# A Helical Minibinder on the Surface of a GYD Domain-Containing Protein

The target was a GYD domain-containing protein from a Dehalococcoidia bacterium.

Target sequence: MPSYVLLLNYTDEGMSNIKYLSQHVSALRQAVEAAGGHMPHISLTMGQYDLIAIIEAPSDQACVSISLGLSSLGNFRSTTLKAFTEDELINIVDNIPSLDDAFSRILGGFRSPPPGD

Starting binder sequence: SKKAKKAKKEKDKALKKAARKAAKENQGVLSDEELEKLLKKLKKSFDKALDKFAKDVEDEEDAEELVEQARAQAEILLQLLGVIFKPQRALN

Modelled complex:
């Protein structure tokens, strides 16, 4: 199931309603689950963002719908990142062509700098 | 208290069950009129769960605050689902 990171900041209105943060978290989790997804992580954070959540959603469209739902509340601004699992990351890296092979093909053998030997 | 904690779990289970049922009925093919009727039905289910919760916690010292919090959660959830259940082209 595709994974996403939600980076959340409170709006001014959201700060005035901060006493309901726990209820927003519970409702968000329930909404994600109703959409066929999961929210395995959410944290209050220090720094540039106020909260970070990790959600799994069945499609990019489902994730956008969740993000639009959050925006419609008026309490949060969200930035959404498409995330790849560790297994997906490993597969992506393993499929990167060798840079030496790429340079040799492009340059036609004119100048291939040897790797540090 | 343990009684309030149990009541919160039962409320959350009821909200979750109602939301999942509504999600199955939605499946992305409903007209705007059908979606509105679905959301009204969902709100009635949420109101029923909240009425039971209010009764279950009526003897708690902080009963009014507990009910206010539960109602806020249900209202937030209903608003989120109202957007999530719409087809994406209807949002453009």
């Amino acid at each position: 199931m595709p994974s996403y990171v939600l980076l959340l900041n409170y709006t001014d209105e959201g700060m005035s309603n901060i006493k309901y943060l726990s209820q927003h978290v519970s409702a968000l989790r329930q909404a994600v689950e109703a959409a066929g997804g999961h929210m395995p992580h959410i944290s209050l954070t220090m720094g540039q963002y106020d909260l970070i959540a990790i959600i799994e959603a069945p499609s990019d469209q489902a994730c956008v719908s969740i993000s639009l739902g959050l925006s419609s509340l008026g309490n949060f601004r969200s930035t959404t990142l498409k995330a790849f699992t560790e297994d997906e990351l490993i597969n992506i890296v393993d499929n990167i062509p060798s840079l030496d092979d790429a340079f040799s093909r492009i340059l036609g053998g004119f100048r291939s700098p040897p790797p540090g030997d | 208290s343990k009684k309030a904690k149990k009541a919160k779990k039962e409320k959350d289970k009821a909200l979750k069950k109602a939301a999942r049922k509504a999600a199955k009925e939605n499946q992305g093919v409903l007209s705007d009129e059908e979606l509105e009727k679905l959301l009204k039905k969902l709100k009635k289910s949420f109101d029923k769960a909240l009425d039971k919760f209010a009764k279950d916690v009526e003897d708690e010292e902080d009963a009014e605050e507990l009910v206010e919090q539960a109602r806020a959660q249900a209202e937030i959830l209903l608003q989120l689902l109202g957007v999530i259940f719409k087809p994406q082209r209807a949002l453009n």

All structures and effects described here were computed, not measured: each reported effect rests on how a structure prediction model scored the interface.

## 1. Mutations at positions 12, 79 and 88

The first mutant combined aspartate 12 to glutamine, glutamine 79 to methionine and glutamine 88 to phenylalanine. In the parent, Asp12 on helix 1 made a backbone hydrogen bond to the target's Gln30. On helix 3, Gln79 lay against the target's Leu73 and Gln88 against its Gln61.

The mutant ranked far lower, so the parent was kept. Gln12 still hydrogen-bonded to Gln30, Met79 still met Leu73, and Phe88 even added the target's Val64. Elsewhere, binder Ile76 lost Leu73 and binder Val83 lost Leu68. The bulk of Phe88 may have disturbed the fit of helix 3, though the three mutations were not separated.

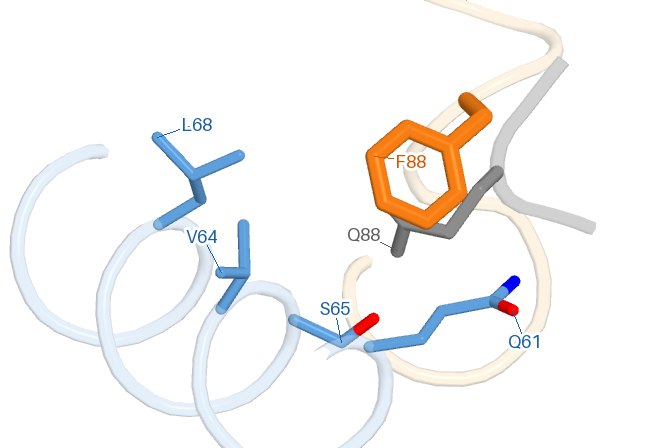
Close-up of glutamine 88 to phenylalanine, with the old side chain in gray, the new one in orange and target residues Gln61, Val64, Ser65 and Leu68 in blue. Each close-up shows one of several predicted models, with close polar atoms joined by dashes; only those that persist from model to model count as bonds in the text.

## 2. Mutations at positions 20, 72 and 76

Here arginine 20 became lysine, alanine 72 became valine and isoleucine 76 became phenylalanine. Arg20, on helix 1, had no steady contact with the target. On helix 3, Ala72 rested on the target's Tyr20, while Ile76 touched Gln23, His24, Ala27 and Leu73.

By the score this mutant was superior, and it became the new parent, carrying all three mutations forward. Lys20 now lay along the target's Glu33, and Val72 stayed on Tyr20. Phe76 gave up Gln23 but gained Leu70. There were losses too: binder Glu68 no longer hydrogen-bonded to Tyr20, Leu80 left Ala27 and Val83 left Leu68. The larger nonpolar ring at 76 probably suited the target's leucines, but its share of the gain is unknown.

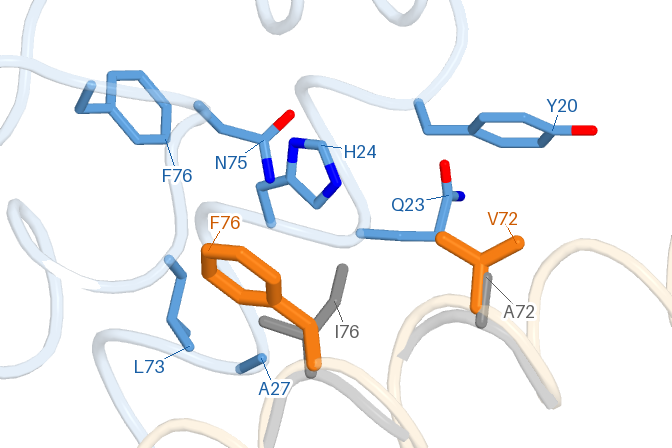
Close-up of isoleucine 76 to phenylalanine and alanine 72 to valine, beside target residues Tyr20, His24, Ala27 and Leu73.

## 3. Mutations at positions 12, 79 and 84

This mutant carried aspartate 12 to valine, glutamine 79 to leucine and isoleucine 84 to leucine. The parent's Asp12 held Gln30 through its backbone, Gln79 lay on Leu73, and Ile84, further along helix 3, packed against the target's Ser65 and Ile66.

Predicted affinity was far lower, and the parent stayed in place. The model did not settle on a reliable placement for the mutant, so there were no new contacts to compare. The cause therefore remains open, even though leucine and isoleucine are equal in size and similarly nonpolar.

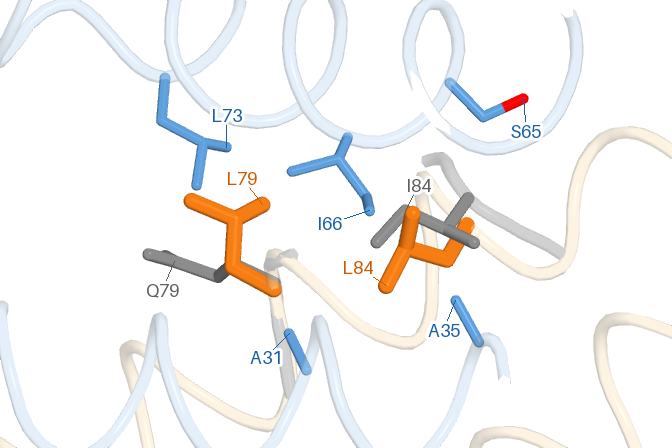
Close-up of isoleucine 84 to leucine and glutamine 79 to leucine, laid onto the parent's pose near target residues Ser65, Ile66 and Leu73.

## 4. Mutations at positions 9, 16 and 83

Lysine 9 to glutamate, lysine 16 to serine and valine 83 to glycine were tried together. Lys9 had no steady target contact. Lys16, on helix 1, formed a salt bridge with the target's Glu33, and Val83, on helix 3, packed against its Gly69.

The ranking was essentially unchanged, and the parent was retained. Glu9 also stayed clear of the target. Ser16 replaced the salt bridge with a hydrogen bond to Gln30, and Gly83 only grazed Gly69. Binder Lys20 gained Ala34, while Leu80 gained Ala27 and Leu28 but lost Gly69. These new contacts may have offset the lost ones.

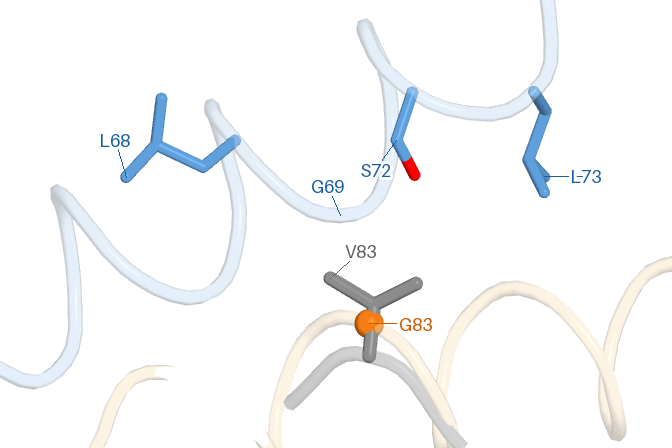
Close-up of valine 83 to glycine, with target residues Leu68, Gly69, Ser72 and Leu73.

## 5. Mutations at positions 20, 73 and 88

The next mutant had lysine 20 to valine, glutamine 73 to leucine and glutamine 88 to arginine. Lys20 had lain along Glu33. Gln73, on helix 3, packed against the target's Gln23, Ser26 and Ala27 and hydrogen-bonded to Gln30. Gln88 made only a slight contact with Ser65.

The model considered this mutant far less likely to bind, and the parent was kept. Val20 and Arg88 had no steady target contacts. Leu73 preserved all the packing but lost the hydrogen bond, as a side chain without polar atoms must. Asp12's backbone bond to Gln30 vanished as well. The loss of polar contact with Gln30 is a plausible reason, though not an isolated one.

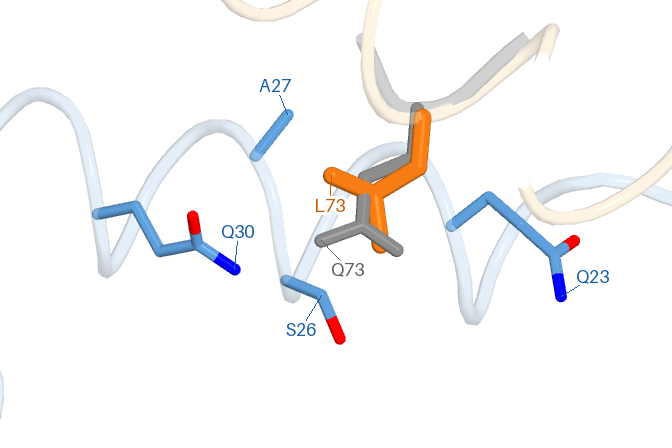
Close-up of glutamine 73 to leucine, with target residues Gln23, Ser26, Ala27 and Gln30.

## 6. Mutations at positions 16, 72 and 79

Lysine 16 to alanine, valine 72 to alanine and glutamine 79 to glutamate made up this mutant. In the parent, Lys16 formed the salt bridge with Glu33, Val72 covered Tyr20 and Gln79 lay against Leu73.

Predicted binding held level, and the parent was not replaced. Ala16 merely brushed Gln30, so the salt bridge was gone. Ala72 remained on Tyr20 and Glu79 on Leu73. The exposed charge pair at Glu33 seemingly contributed little to the ranking, or its loss was balanced by the other changes.

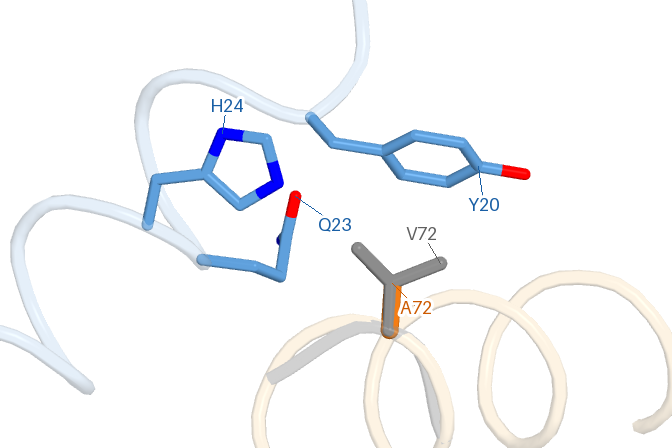
Close-up of valine 72 to alanine, with target residues Tyr20, Gln23 and His24.

## 7. Mutations at positions 12, 76 and 77

Aspartate 12 to phenylalanine was combined with phenylalanine 76 to tyrosine and leucine 77 to valine. Asp12 supplied the backbone bond to Gln30. Phe76 sat among His24, Ala27, Leu70 and Leu73, and Leu77, also on helix 3, met the target's Ala27, Gln30 and Ala31.

The combination was far inferior by the score and was set aside. Phe12 only skimmed Gln30, Tyr76 lost Leu70, and Val77 lost Ala31. Both Lys16 and Lys20 let go of Glu33, and Leu80 exchanged Gly69 for Ala27. Binder Phe85 did gain the target's Ala35. Tyrosine's added hydroxyl may have been unwelcome in the nonpolar surroundings of position 76.

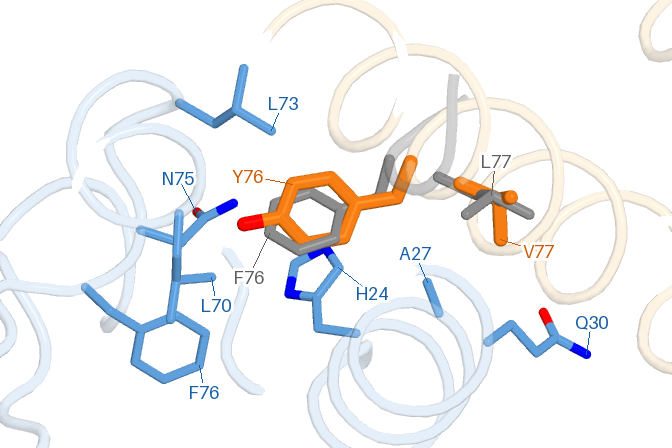
Close-up of phenylalanine 76 to tyrosine and leucine 77 to valine, with target residues His24, Ala27, Gln30, Leu70 and Leu73.

## 8. Mutations at positions 83, 87 and 88

This mutant brought together valine 83 to alanine, proline 87 to isoleucine and glutamine 88 to alanine, all on helix 3. Val83 packed on Gly69, Pro87 had no steady target contact, and Gln88 touched Ser65 only lightly.

Predicted affinity was higher, and all three mutations passed into a new parent. Ala83 kept Gly69, Ile87 reached Ser65 and Leu68, and Ala88 still grazed Ser65. Binder Leu80 also gained Leu28. Isoleucine brought fresh nonpolar contact, but its effect could not be separated from that of the smaller side chains at 83 and 88.

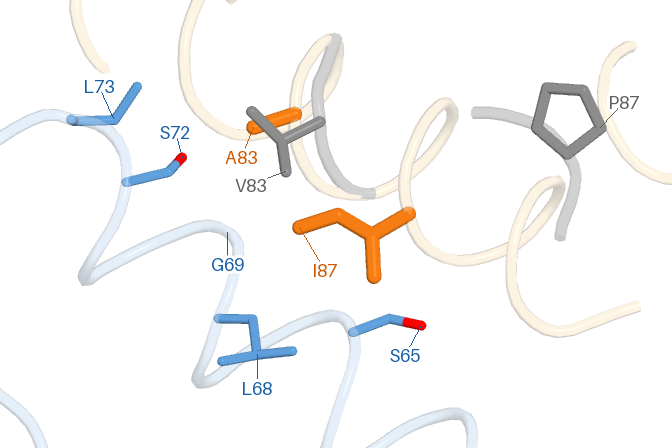
Close-up of valine 83 to alanine and proline 87 to isoleucine, with target residues Ser65, Leu68 and Gly69.

## 9. Mutations at positions 12, 23 and 80

Aspartate 12 to phenylalanine, alanine 23 to methionine and leucine 80 to glycine were introduced at once. Besides Asp12's backbone bond to Gln30, the parent had Ala23 of helix 1 against the target's Ala34. Leu80, on helix 3, touched Leu28, Ala31, Gly69, Leu70 and Leu73.

The model predicted greatly diminished binding, and the parent survived. It offered no trustworthy position for the mutant, so new contacts could not be read. Glycine has no side chain with which to replace leucine's broad nonpolar contact, a likely contributor to the drop.

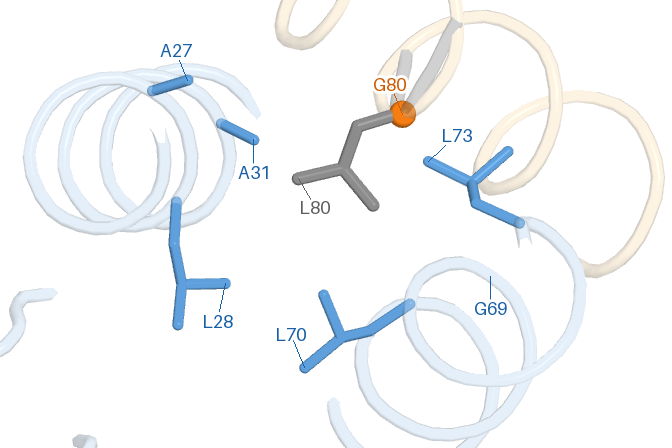
Close-up of leucine 80 to glycine, laid onto the parent's pose among target residues Leu28, Ala31, Gly69, Leu70 and Leu73.

## 10. Mutations at positions 73, 76 and 92

The mutations were glutamine 73 to asparagine, phenylalanine 76 to tyrosine and asparagine 92 to isoleucine. Gln73 packed on Gln23, Ser26 and Ala27 and hydrogen-bonded to Gln30. Phe76 contacted His24, Ala27, Leu70 and Leu73, and Asn92, in the C-terminal loop, brushed Gln61.

This mutant ranked far lower, leaving the parent unchanged. Asn73 kept only its packing on Gln23 and hydrogen-bonded to the backbone of Ala27 instead of to Gln30. Tyr76 again lacked Leu70, and Ile92 had no steady contact. Asp12's bond to Gln30 and Ile87's contact with Ser65 were also lost. Asparagine is shorter than glutamine, which may explain the reduced reach at 73.

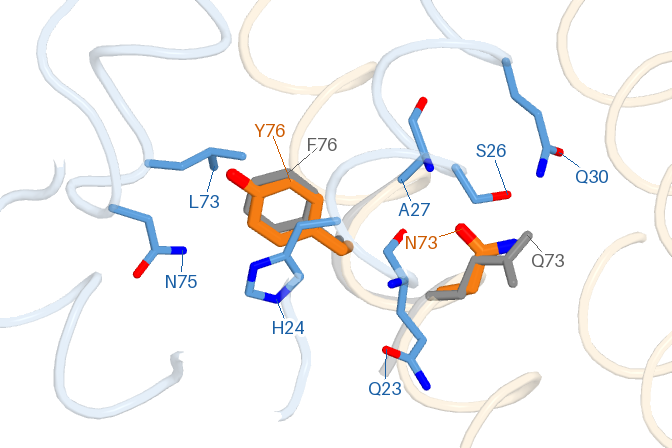
Close-up of phenylalanine 76 to tyrosine and glutamine 73 to asparagine, with target residues Gln23, His24, Ser26, Ala27, Gln30 and Leu73.

## 11. Mutations at positions 15, 88 and 92

Leucine 15 to lysine, alanine 88 to methionine and asparagine 92 to methionine came next. All three parent residues had only light contacts: Leu15 of helix 1 with Gln30, Ala88 with Ser65 and Asn92 with Gln61.

By the model, the mutant was far less likely to bind, and the parent remained. Lys15 still grazed Gln30, and Met92 had no steady contact. Met88 packed against the target's Ala35, Ala62 and Ser65, while Leu80 exchanged Gly69 for Ala27. More contact at 88 thus did not bring a better score; methionine's extra bulk may have fitted poorly there.

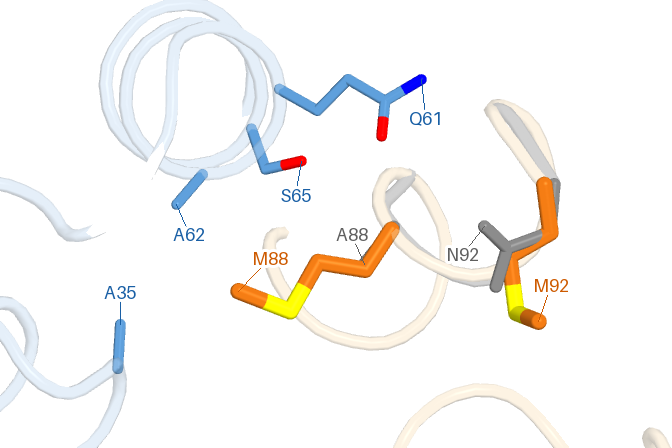
Close-up of alanine 88 to methionine and asparagine 92 to methionine, with target residues Ala35, Gln61, Ala62 and Ser65.

## 12. Mutations at positions 4, 10 and 87

Here alanine 4 became serine, glutamate 10 became alanine and isoleucine 87 became alanine. Neither Ala4 nor Glu10 on helix 1 had a steady target contact, whereas Ile87 packed on Ser65 and Leu68.

The score barely distinguished mutant from parent, and the parent was kept. Positions 4 and 10 stayed free of the target. Ala87 held Ser65 but lost Leu68, and Leu80 lost Gly69. Alanine is smaller but still nonpolar, which may be enough at this position.

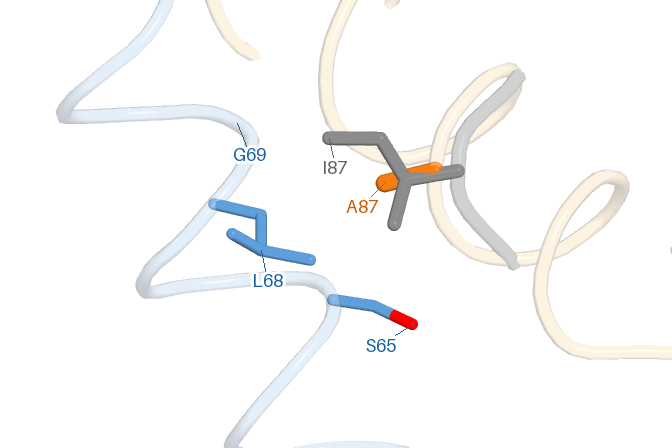
Close-up of isoleucine 87 to alanine, with target residues Ser65, Leu68 and Gly69.

## 13. Mutations at positions 16, 36 and 89

Lysine 16 to serine was joined by glutamate 36 to aspartate on helix 2 and arginine 89 to asparagine on helix 3. Lys16 held the salt bridge with Glu33; the other two residues had no steady target contacts.

Predicted affinity was about equal, and the parent stayed. Ser16 hydrogen-bonded to Gln30, Lys20 gained Ala34 and Leu80 lost Gly69. Asp36 and Asn89 remained away from the target. A small polar side chain apparently made up for the lost charge pairing at position 16.

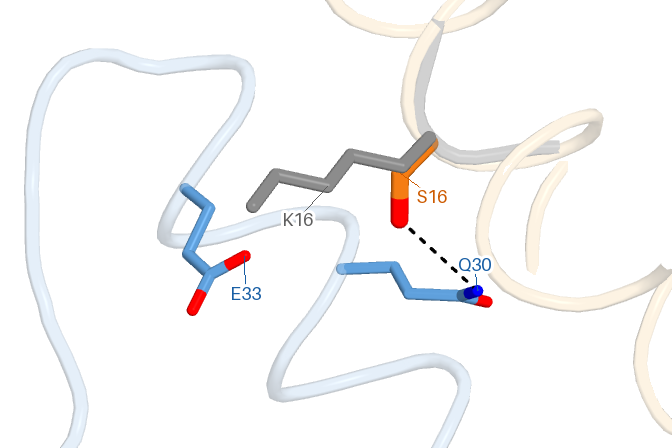
Close-up of lysine 16 to serine, with target residues Gln30 and Glu33.

## 14. Mutations at positions 69, 84 and 91

Three helix 3 residues changed: glutamine 69 to aspartate, isoleucine 84 to tyrosine and leucine 91 to glutamate. Gln69 had packed on Gln23, Ile84 on Ser65 and Ile66, and Leu91 on Gln61 and Val64.

The mutant was far inferior by the score, and the parent was retained. Asp69 kept Gln23 and added a hydrogen bond to it. Tyr84 exchanged Ile66 for Ala35, and Glu91 lost Val64. Placing a charged side chain near nonpolar Val64 was probably unfavorable, although Tyr84 may have been equally to blame.

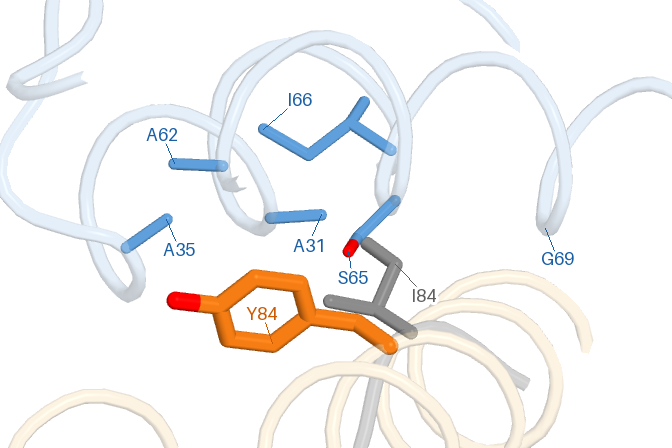
Close-up of isoleucine 84 to tyrosine, with target residues Ala35, Ser65 and Ile66.

## 15. Mutations at positions 20, 76 and 87

Lysine 20 to arginine, phenylalanine 76 to glutamine and isoleucine 87 to asparagine formed the next mutant. Lys20 lay along Glu33, Phe76 among His24, Ala27, Leu70 and Leu73, and Ile87 on Ser65 and Leu68.

Binding was predicted to be strongly diminished, and the parent held its place. Arg20 had no steady contact, and Asn87 kept only Ser65. Gln76 retained His24 and hydrogen-bonded to Asn75, but lost Ala27 and both leucines. Gln73 also lost Ala27, while Leu80 exchanged Leu28 for it. Polar glutamine was likely a poor substitute for an aromatic ring in this nonpolar setting.

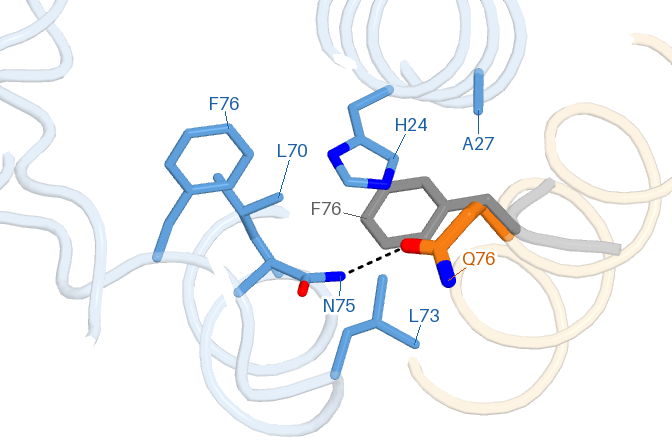
Close-up of phenylalanine 76 to glutamine, with target residues His24, Ala27, Leu70, Leu73 and Asn75.

## 16. Mutations at positions 73, 77 and 87

This mutant had glutamine 73 to glutamate, leucine 77 to methionine and isoleucine 87 to arginine. Gln73 packed on Gln23, Ser26 and Ala27 and hydrogen-bonded to Gln30; Leu77 met Ala27, Gln30 and Ala31; Ile87 met Ser65 and Leu68.

It ranked far below the parent, which was kept. Glu73 hydrogen-bonded to both Ser26 and Gln30 but lost Ala27. Met77 lost Ala31, and Arg87 kept both of its partners. Ala88 gained a backbone hydrogen bond to Ser65, but Asp12's bond to Gln30, Lys20's contact with Glu33 and Ala23's with Ala34 all disappeared. The new charges at 73 and 87 may have suited their surroundings poorly.

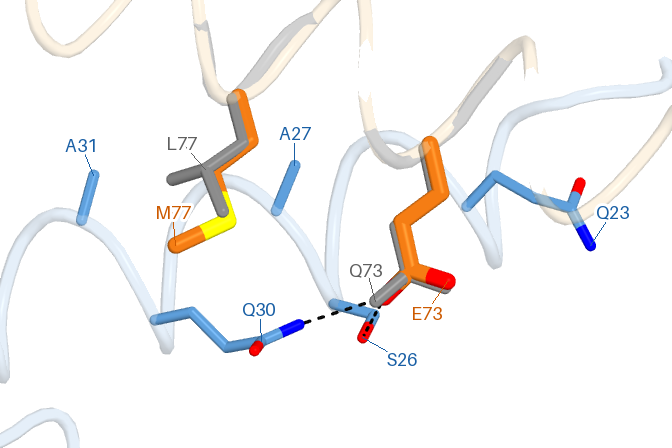
Close-up of glutamine 73 to glutamate and leucine 77 to methionine, with target residues Gln23, Ser26, Ala27, Gln30 and Ala31.

## 17. Mutations at positions 15, 16 and 23

Leucine 15 to asparagine, lysine 16 to asparagine and alanine 23 to aspartate all fell on helix 1. Leu15 grazed Gln30, Lys16 formed the salt bridge with Glu33, and Ala23 packed on Ala34.

Predicted affinity was far lower, and the parent was not displaced. No dependable placement emerged, so the contacts could not explain the result. Since serine or alanine at 16 had accompanied unchanged rankings, the polar residue at 15 or the charge at 23, beside nonpolar Ala34, seems the likelier source.

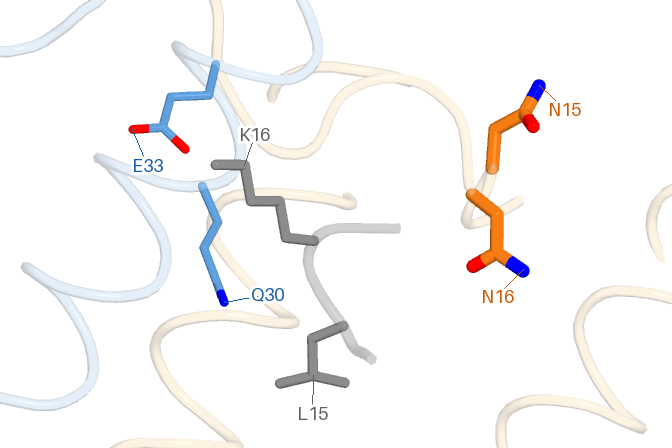
Close-up of lysine 16 to asparagine and leucine 15 to asparagine, laid onto the parent's pose near target residues Gln30 and Glu33.

## The overall best design

The best design overall was the mutant from trial 8, which ranked far higher than the starting design. It combined lysine 20, valine 72, phenylalanine 76, alanine 83, isoleucine 87 and alanine 88.

Final binder sequence: SKKAKKAKKEKDKALKKAAKKAAKENQGVLSDEELEKLLKKLKKSFDKALDKFAKDVEDEEDAEELVEQARVQAEFLLQLLGAIFKIARALN

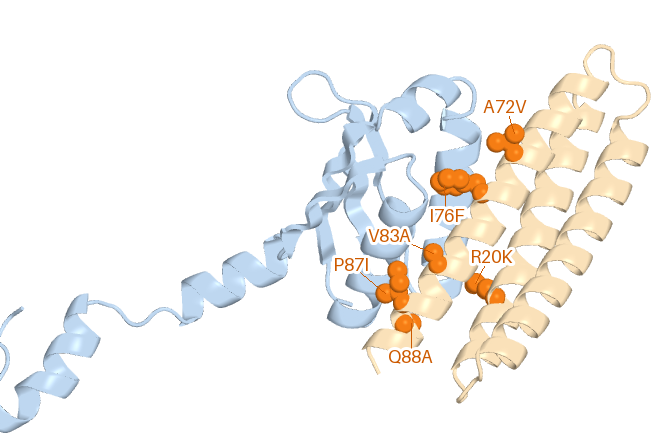
The whole final complex, with the target in pale blue, the binder in pale orange and the side chains that differ from the start as orange spheres.

## What this target wants from a binder

The predictions favor a binder whose helix 3 carries most of the interface, with helix 1 in support. At the center, position 76 appears to want phenylalanine: it met the target's His24, Ala27, Leu70 and Leu73, and every mutant with tyrosine or glutamine there ranked far lower. Leucines at 77 and 80 complete this nonpolar surface. Their replacements also appeared only in mutants that ranked far lower, always with other mutations.

Position 73 seems to need glutamine, which combines packing on Gln23, Ser26 and Ala27 with a hydrogen bond to Gln30. Leucine, asparagine and glutamate each lost part of that combination. Toward the end of helix 3, the predictions favor isoleucine at 84 and leucine at 91, and a nonpolar residue at 87, where alanine served about as well as isoleucine. Small residues look suitable at 83 and 88; phenylalanine, methionine and arginine at 88 all occurred in mutants that ranked far lower.

On helix 1, aspartate 12 and alanine 23 are best kept, though neither was tested alone. Lysine 20 is preferred near Glu33, again with that doubt. Lysine 16 is more negotiable, since serine cost little despite the lost salt bridge. Positions 72 and 79 also have some freedom: alanine and glutamate, respectively, were tolerated together.

What to avoid, by these predictions, is polarity or charge against the target's nonpolar residues, and extra bulk at 88. Nor should contacts simply be counted as gains: several mutants added contacts or hydrogen bonds and still ranked far lower.